Designing a minibinder for RNA polymerase subunit Rpo11

A methionine midway along a target helix sits at the centre of this site, a hydrophobic surface edged with charges. The target is DNA-directed RNA polymerase subunit Rpo11 from unclassified Candidatus Micrarchaeota. None of these binders has been made or tested; structures and outcomes alike are computed.

Target sequence: MKILVDEKDELQVAFENADLGIVNMVARKLVDDKDVDYAACDYTHPLEKTVVLSLKCNSPKKKLIKAVDSLEATMEELKAAVQATQ

Starting binder, 83 residues: GDYKERPFELEIKAGSIIPKLVFVRYEGKWYVSLSLGYDENGEWEEDSASIEIFPAKSEEEAKEKAVEILDQIKKNLESLVRN

Changes are always in the binder, and their contact partners belong to the target. Each mutant is built on the running best, initially the starting binder, and only an improvement is carried forward.

Binder Tyr38 touches target Arg28; Val67 meets Lys79, Val82 and Gln83; Leu77 meets Ile22, Met25, Leu71 and Glu72. Does changing Tyr38 to Arg, Val67 to Lys and Leu77 to Phe hurt binding?

Prediction: No, it is essentially unchanged. Phe77 reaches Val26 and Met75, and Lys67 hydrogen-bonds to Gln83 and Gln86, but repulsion between Arg38 and target Arg28 may offset any gain.

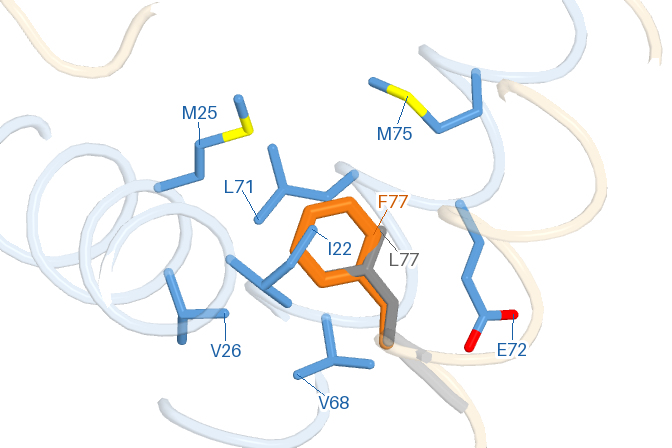
Leu77 to Phe near target Ile22, Val26 and Met75, with the old side chain gray, the new orange and target residues blue. Only one of the repeated predictions is pictured each time, with dashes for its possible hydrogen bonds; a bond that most other predictions lack is treated as absent in the text.

Loop residue Ala14 touches Thr74, Ser50 grazes Gly21, and helical Ile73 covers Ile22 and Met75. What is the outcome of Ala14 to Gly, Ser50 to Lys and Ile73 to Gly?

Prediction: Impaired binding. Both glycines largely lose contact, while Lys50 still only grazes Gly21. Lost packing and a more flexible helix are plausible causes.

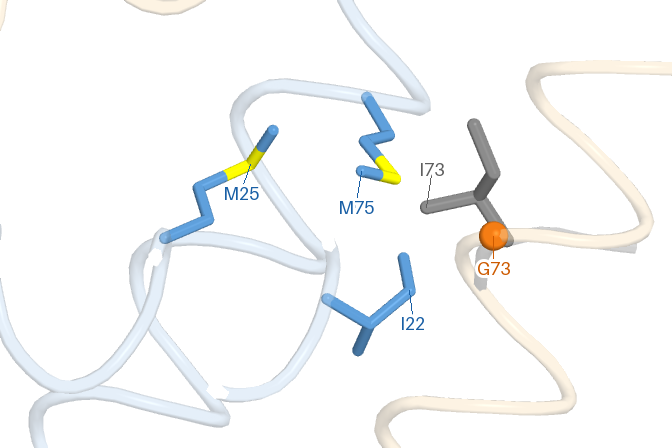
Ile73 to Gly near target Ile22, Met25 and Met75.

On the strands, Ile12 touches Thr74, Glu77 and Leu78, and Phe23 touches Val82; loop residue Asp47 hydrogen-bonds to Asn24. Could Ile12 to Pro, Phe23 to His and Asp47 to Ile cost some grip?

Prediction: Yes, the grip loosens. Pro12 and His23 lack steady contacts, and Ile47 trades the hydrogen bond for packing against Met25 and Arg28. Proline may also distort its strand.

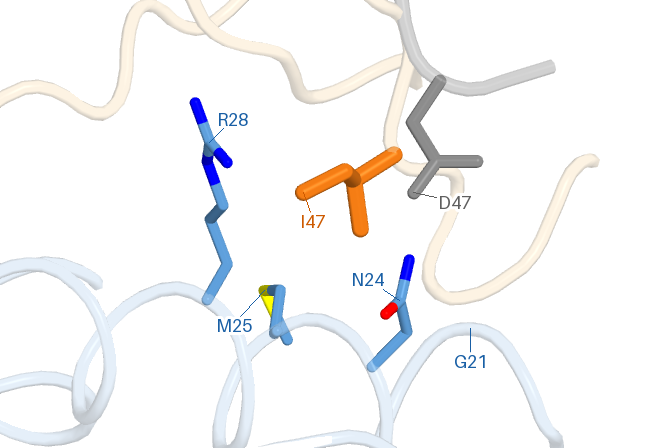
Asp47 to Ile near target Asn24, Met25 and Arg28.

Strand residue Leu36 touches Met25, helical Asp71 pairs with Lys79, and Ile73 covers Ile22 and Met75. With Leu36 to Val, Asp71 to Glu and Ile73 to Val, does binding match, exceed or fall short of the running best?

Prediction: It exceeds it, and this mutant becomes the running best. Val36 keeps Met25 and Val73 keeps Met75. Glu71 adds packing to its Lys79 salt bridge, so longer reach may help, though no change is isolated.

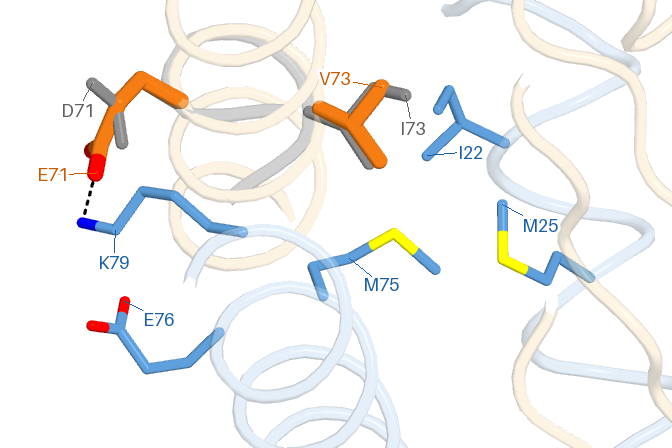
Ile73 to Val and Asp71 to Glu near target Met75 and Lys79.

Loop residue Ser16 hydrogen-bonds to Asp32, Leu77 touches Ile22, Leu71 and Glu72, and Arg82 has no steady partner. Should Ser16 to Asp, Leu77 to Phe and Arg82 to Tyr be considered a downgrade?

Prediction: Yes, a downgrade. Phe77 packs more widely and Tyr82 hydrogen-bonds to Asp69, but Asp16 faces target Asp32, and their repulsion probably outweighs those gains.

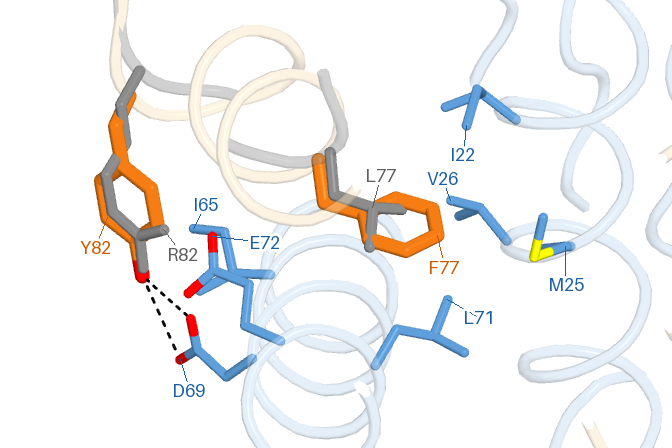
Leu77 to Phe and Arg82 to Tyr near target Ile22, Val26 and Asp69.

Strand residue Leu10 touches Val82 and Thr85, helical Leu70 meets Leu78 and Lys79, and Leu77 meets Ile22, Leu71 and Glu72. If I change Leu10 to Met, Leu70 to Tyr and Leu77 to Ala, does binding go down?

Prediction: Yes, it drops sharply. Ala77 keeps only Leu71, probably leaving a cavity. Tyr70 spreads onto Met75 and Val82, while Met10 takes over target Thr74 and Glu77 from binder Ile12, suggesting a shifted strand.

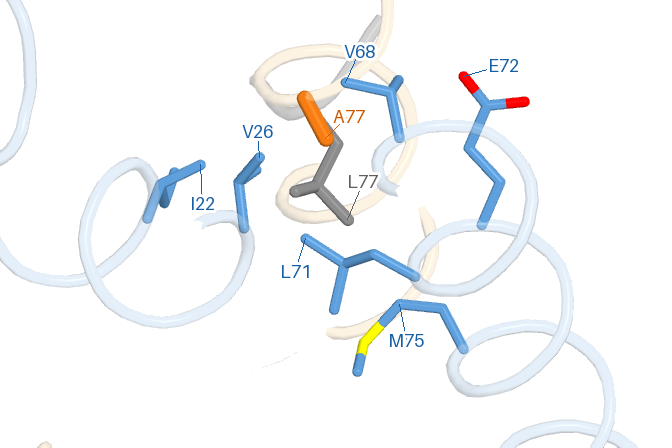
Leu77 to Ala near target Ile22, Leu71 and Glu72.

Ser16 bonds to Asp32, strand residue Pro19 touches Thr74 and Met75, and Tyr38 rests against Arg28. Does changing Ser16 to His, Pro19 to His and Tyr38 to Asp hurt binding?

Prediction: Yes, it hurts. His16 loses the hydrogen bonds, His19 exchanges Met75 for Met25, and Asp38 hardly reaches Arg28 despite its complementary charge. Any of these could contribute.

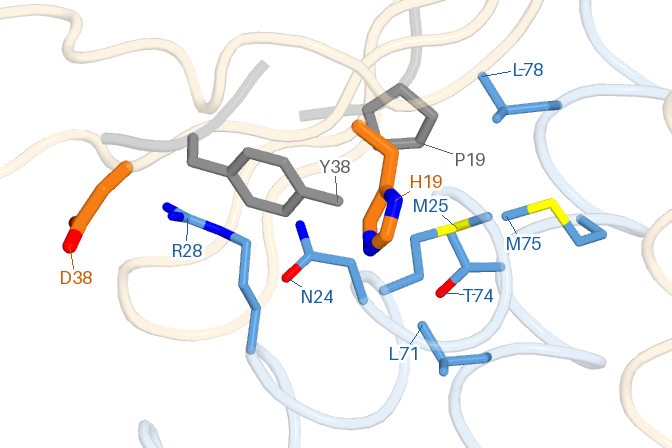
Pro19 to His and Tyr38 to Asp near target Met25, Arg28 and Thr74.

Ser16 bonds to Asp32; on the helix, Val67 touches Lys79, while Lys74 touches Met75 and pairs with Glu76. How would you characterise Ser16 to Asn, Val67 to Leu and Lys74 to Tyr?

Prediction: Impaired binding. Leu67 adds Val82 and Gln83, but Tyr74 cannot form the salt bridge and Asn16 loses the backbone hydrogen bond to Asp32. The polar losses may dominate.

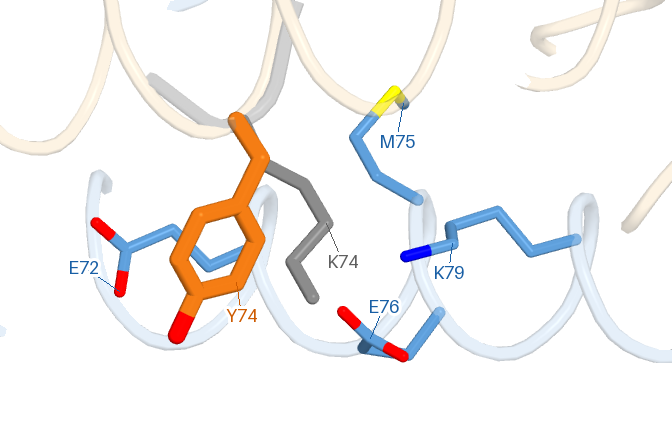
Lys74 to Tyr near target Glu72, Met75 and Glu76.

Gly15 grazes Asp32, Glu40 grazes Arg28, and Asp47 bonds to Asn24. Could Gly15 to Asn, Glu40 to Gln and Asp47 to Glu weaken the grip?

Prediction: Yes, it loosens. Glu47 leaves Asn24 to pair with Arg28, Gln40 has no steady contact, and Asn15 gains nothing. Binder Ala14, Ser16 and Ile17 lose contacts, suggesting that replacing glycine disturbs the loop.

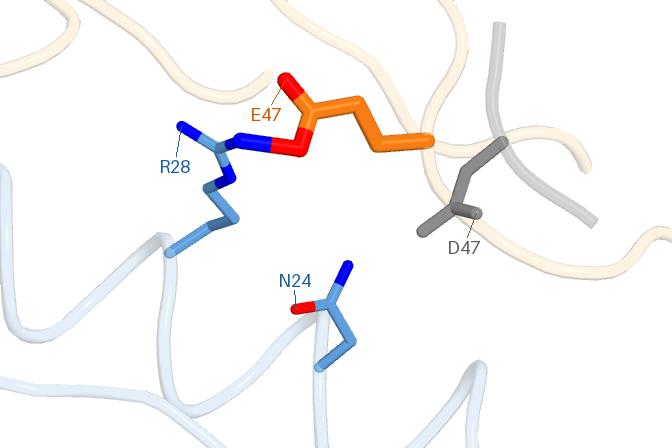
Asp47 to Glu near target Asn24 and Arg28.

Near the helix end, Glu78 bonds through its backbone to like-charged Glu72, Leu80 touches Phe15 and Val23, and Arg82 lacks a steady partner. Does Glu78 to Gly, with Leu80 to Tyr and Arg82 to Glu, retain, exceed or fall short of the running best's binding?

Prediction: It retains it. Gly78 keeps the backbone bond, Tyr80 adds Ile22, and Glu82 brushes Met1. Reduced repulsion may balance glycine's cost to the helix.

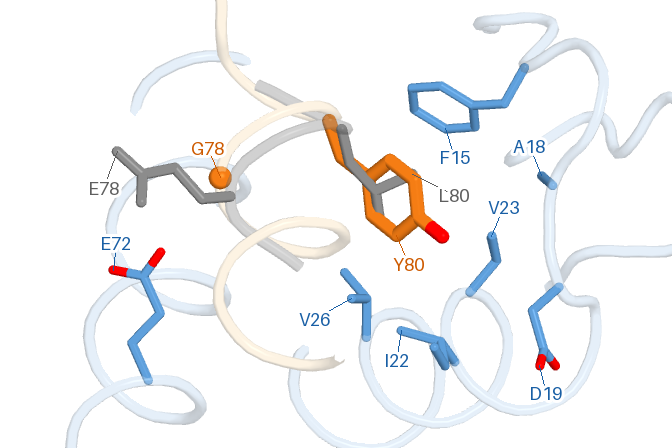
Leu80 to Tyr and Glu78 to Gly near target Phe15, Val23 and Glu72.

Glu40 grazes Arg28, helical Lys63 touches Val82 and hydrogen-bonds to Thr85 and Gln86, and Val67 touches Lys79. Is the mutant with Glu40 to Arg, Lys63 to Gln and Val67 to Thr a downgrade?

Prediction: Yes, a downgrade. Thr67 keeps Lys79, and Gln63 loses the bonds to the target backbone. Arg40 approaches target Arg28, making repulsion a plausible contributor.

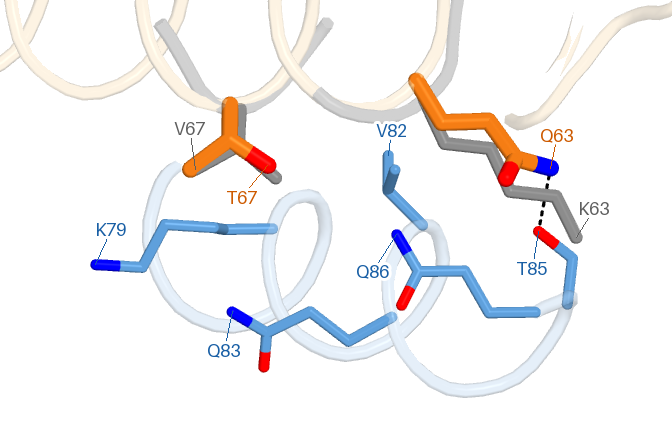
Lys63 to Gln and Val67 to Thr near target Lys79, Thr85 and Gln86.

Ser16 bonds to Asp32, Leu77 touches Ile22, Leu71 and Glu72, and Glu78 also meets Glu72. If I introduce Ser16 to Asp, Leu77 to Phe and Glu78 to Arg, does binding go down?

Prediction: Yes, it drops. Phe77 broadens its packing and Arg78 pairs with Asp69 and Glu72. Asp16, again facing target Asp32, is the likely liability.

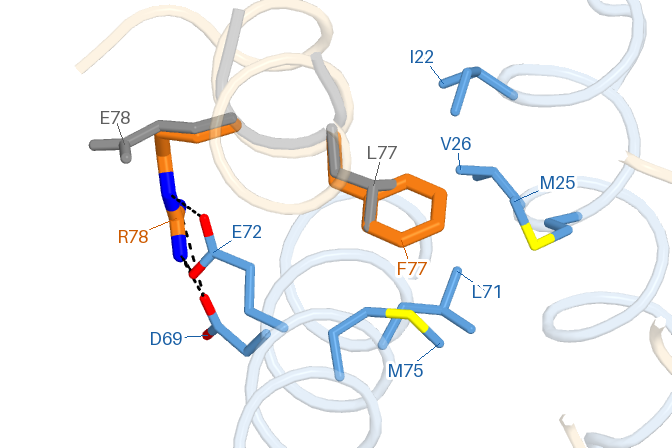
Leu77 to Phe and Glu78 to Arg near target Val26, Asp69 and Glu72.

Glu11 grazes Leu78, Tyr38 rests against Arg28, and helical Val81 touches Leu64, Ile65 and Val68. Does changing Glu11 to Ala, Tyr38 to Trp and Val81 to Ile hurt binding?

Prediction: No, it stays about the same. Each replacement keeps the same partners, suggesting that extra bulk at binder positions 38 and 81 is tolerated but adds little.

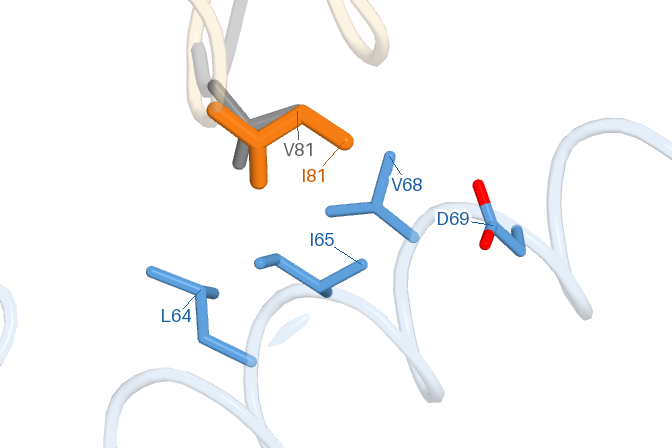
Val81 to Ile near target Leu64, Ile65 and Val68.

Phe23 now lacks steady contact, Lys74 meets Met75 and Glu76, and Leu77 touches Ile22, Leu71 and Glu72. What follows from Phe23 to Arg, Lys74 to Arg and Leu77 to Ile?

Prediction: Impaired binding. Arg74 adds a salt bridge to Glu72, but Arg23 finds no partner and Ile77 touches only Val68 and Leu71. Isoleucine's branching may fit this pocket poorly.

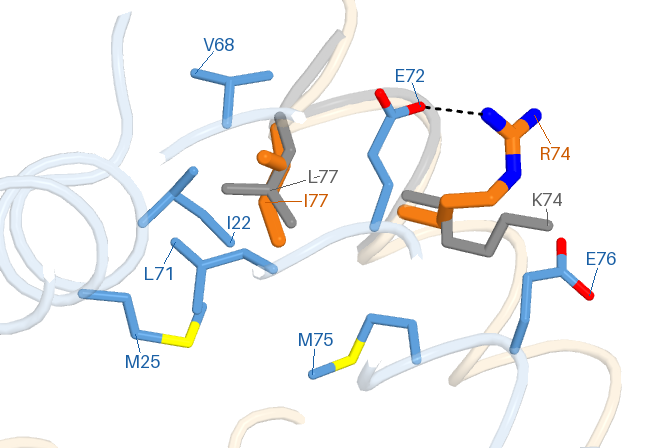
Leu77 to Ile and Lys74 to Arg near target Val68, Leu71 and Glu72.

Ser16 bonds to Asp32, strand residue Leu21 touches Leu78, and Leu80 touches Phe15 and Val23. Could Ser16 to Asp, Leu21 to Glu and Leu80 to Ala cost some grip?

Prediction: Yes, a great deal. The binder cannot be placed reliably, so no contacts explain the result. Repulsion, a buried charge and lost packing are all possible.

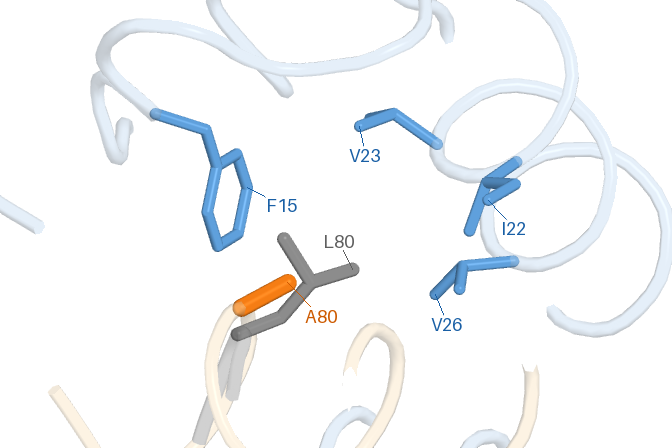
Leu80 to Ala near target Phe15 and Val23.

Lys63 meets Val82, Thr85 and Gln86, Leu77 touches Ile22, Leu71 and Glu72, and Glu78 also meets Glu72. With Lys63 to Val, Leu77 to Phe and Glu78 to Arg, does binding match, exceed or fall short of the running best?

Prediction: It exceeds it, and these changes are kept. Val63 gives up hydrogen bonds but rests against Val82 and Gln86. Phe77 contacts Ile22, Met25, Val26, Leu71 and Met75, while Arg78 forms salt bridges with Asp69 and Glu72. Fuller packing and matched charges probably help, an effect Asp16 may mask in the earlier mutant, although Val63 could also contribute.

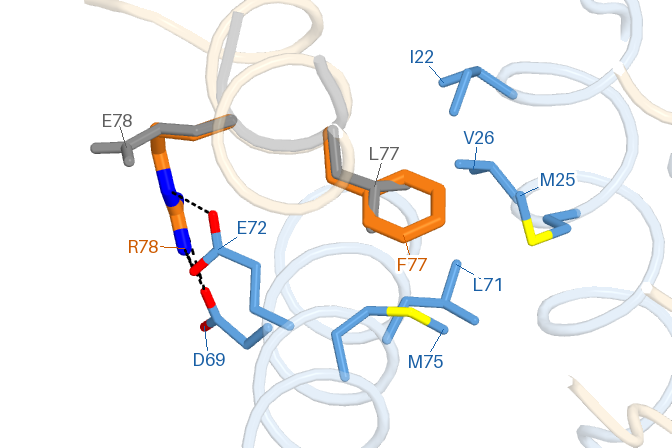
Leu77 to Phe and Glu78 to Arg near target Asp69, Glu72 and Met75.

This mutant is the overall best, predicted to bind far better than the start. It carries Val36, Val63, Glu71, Val73, Phe77 and Arg78.

Final sequence: GDYKERPFELEIKAGSIIPKLVFVRYEGKWYVSLSVGYDENGEWEEDSASIEIFPAKSEEEAVEKAVEILEQVKKNFRSLVRN

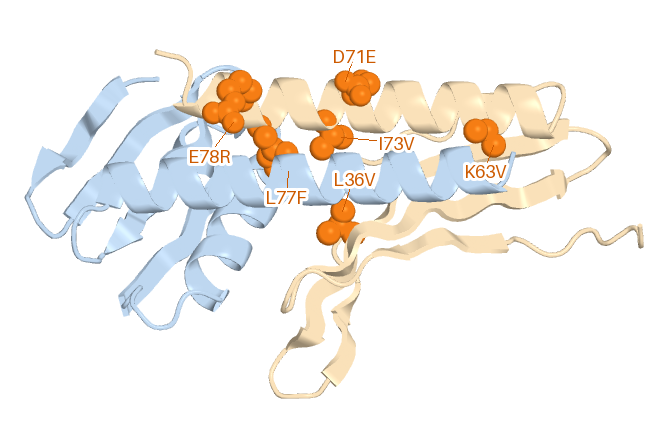
The final complex, with the target pale blue, the binder pale orange and changed side chains as orange spheres.

The predictions favor a hydrophobic binder helix: Phe77 in the pocket beside target Met75, supported by Leu70, Val73, Leu80 and Val81. Binder Ile12, Pro19 and Leu21 extend that nonpolar surface onto target Leu78. At the edges, they favor Glu71 opposite target Lys79, Lys74 and Arg78 opposite the target's acidic Asp69, Glu72 and Glu76, an aromatic residue at position 38 against target Arg28, and a small hydrogen-bonding Ser16 beside target Asp32. Because the changes come in groups, individual preferences remain inferences. The predictions disfavor new like charges beside target Asp32 or Arg28, glycine or alanine in place of large hydrophobic contacts, and proline or charge introduced at the strands' nonpolar positions.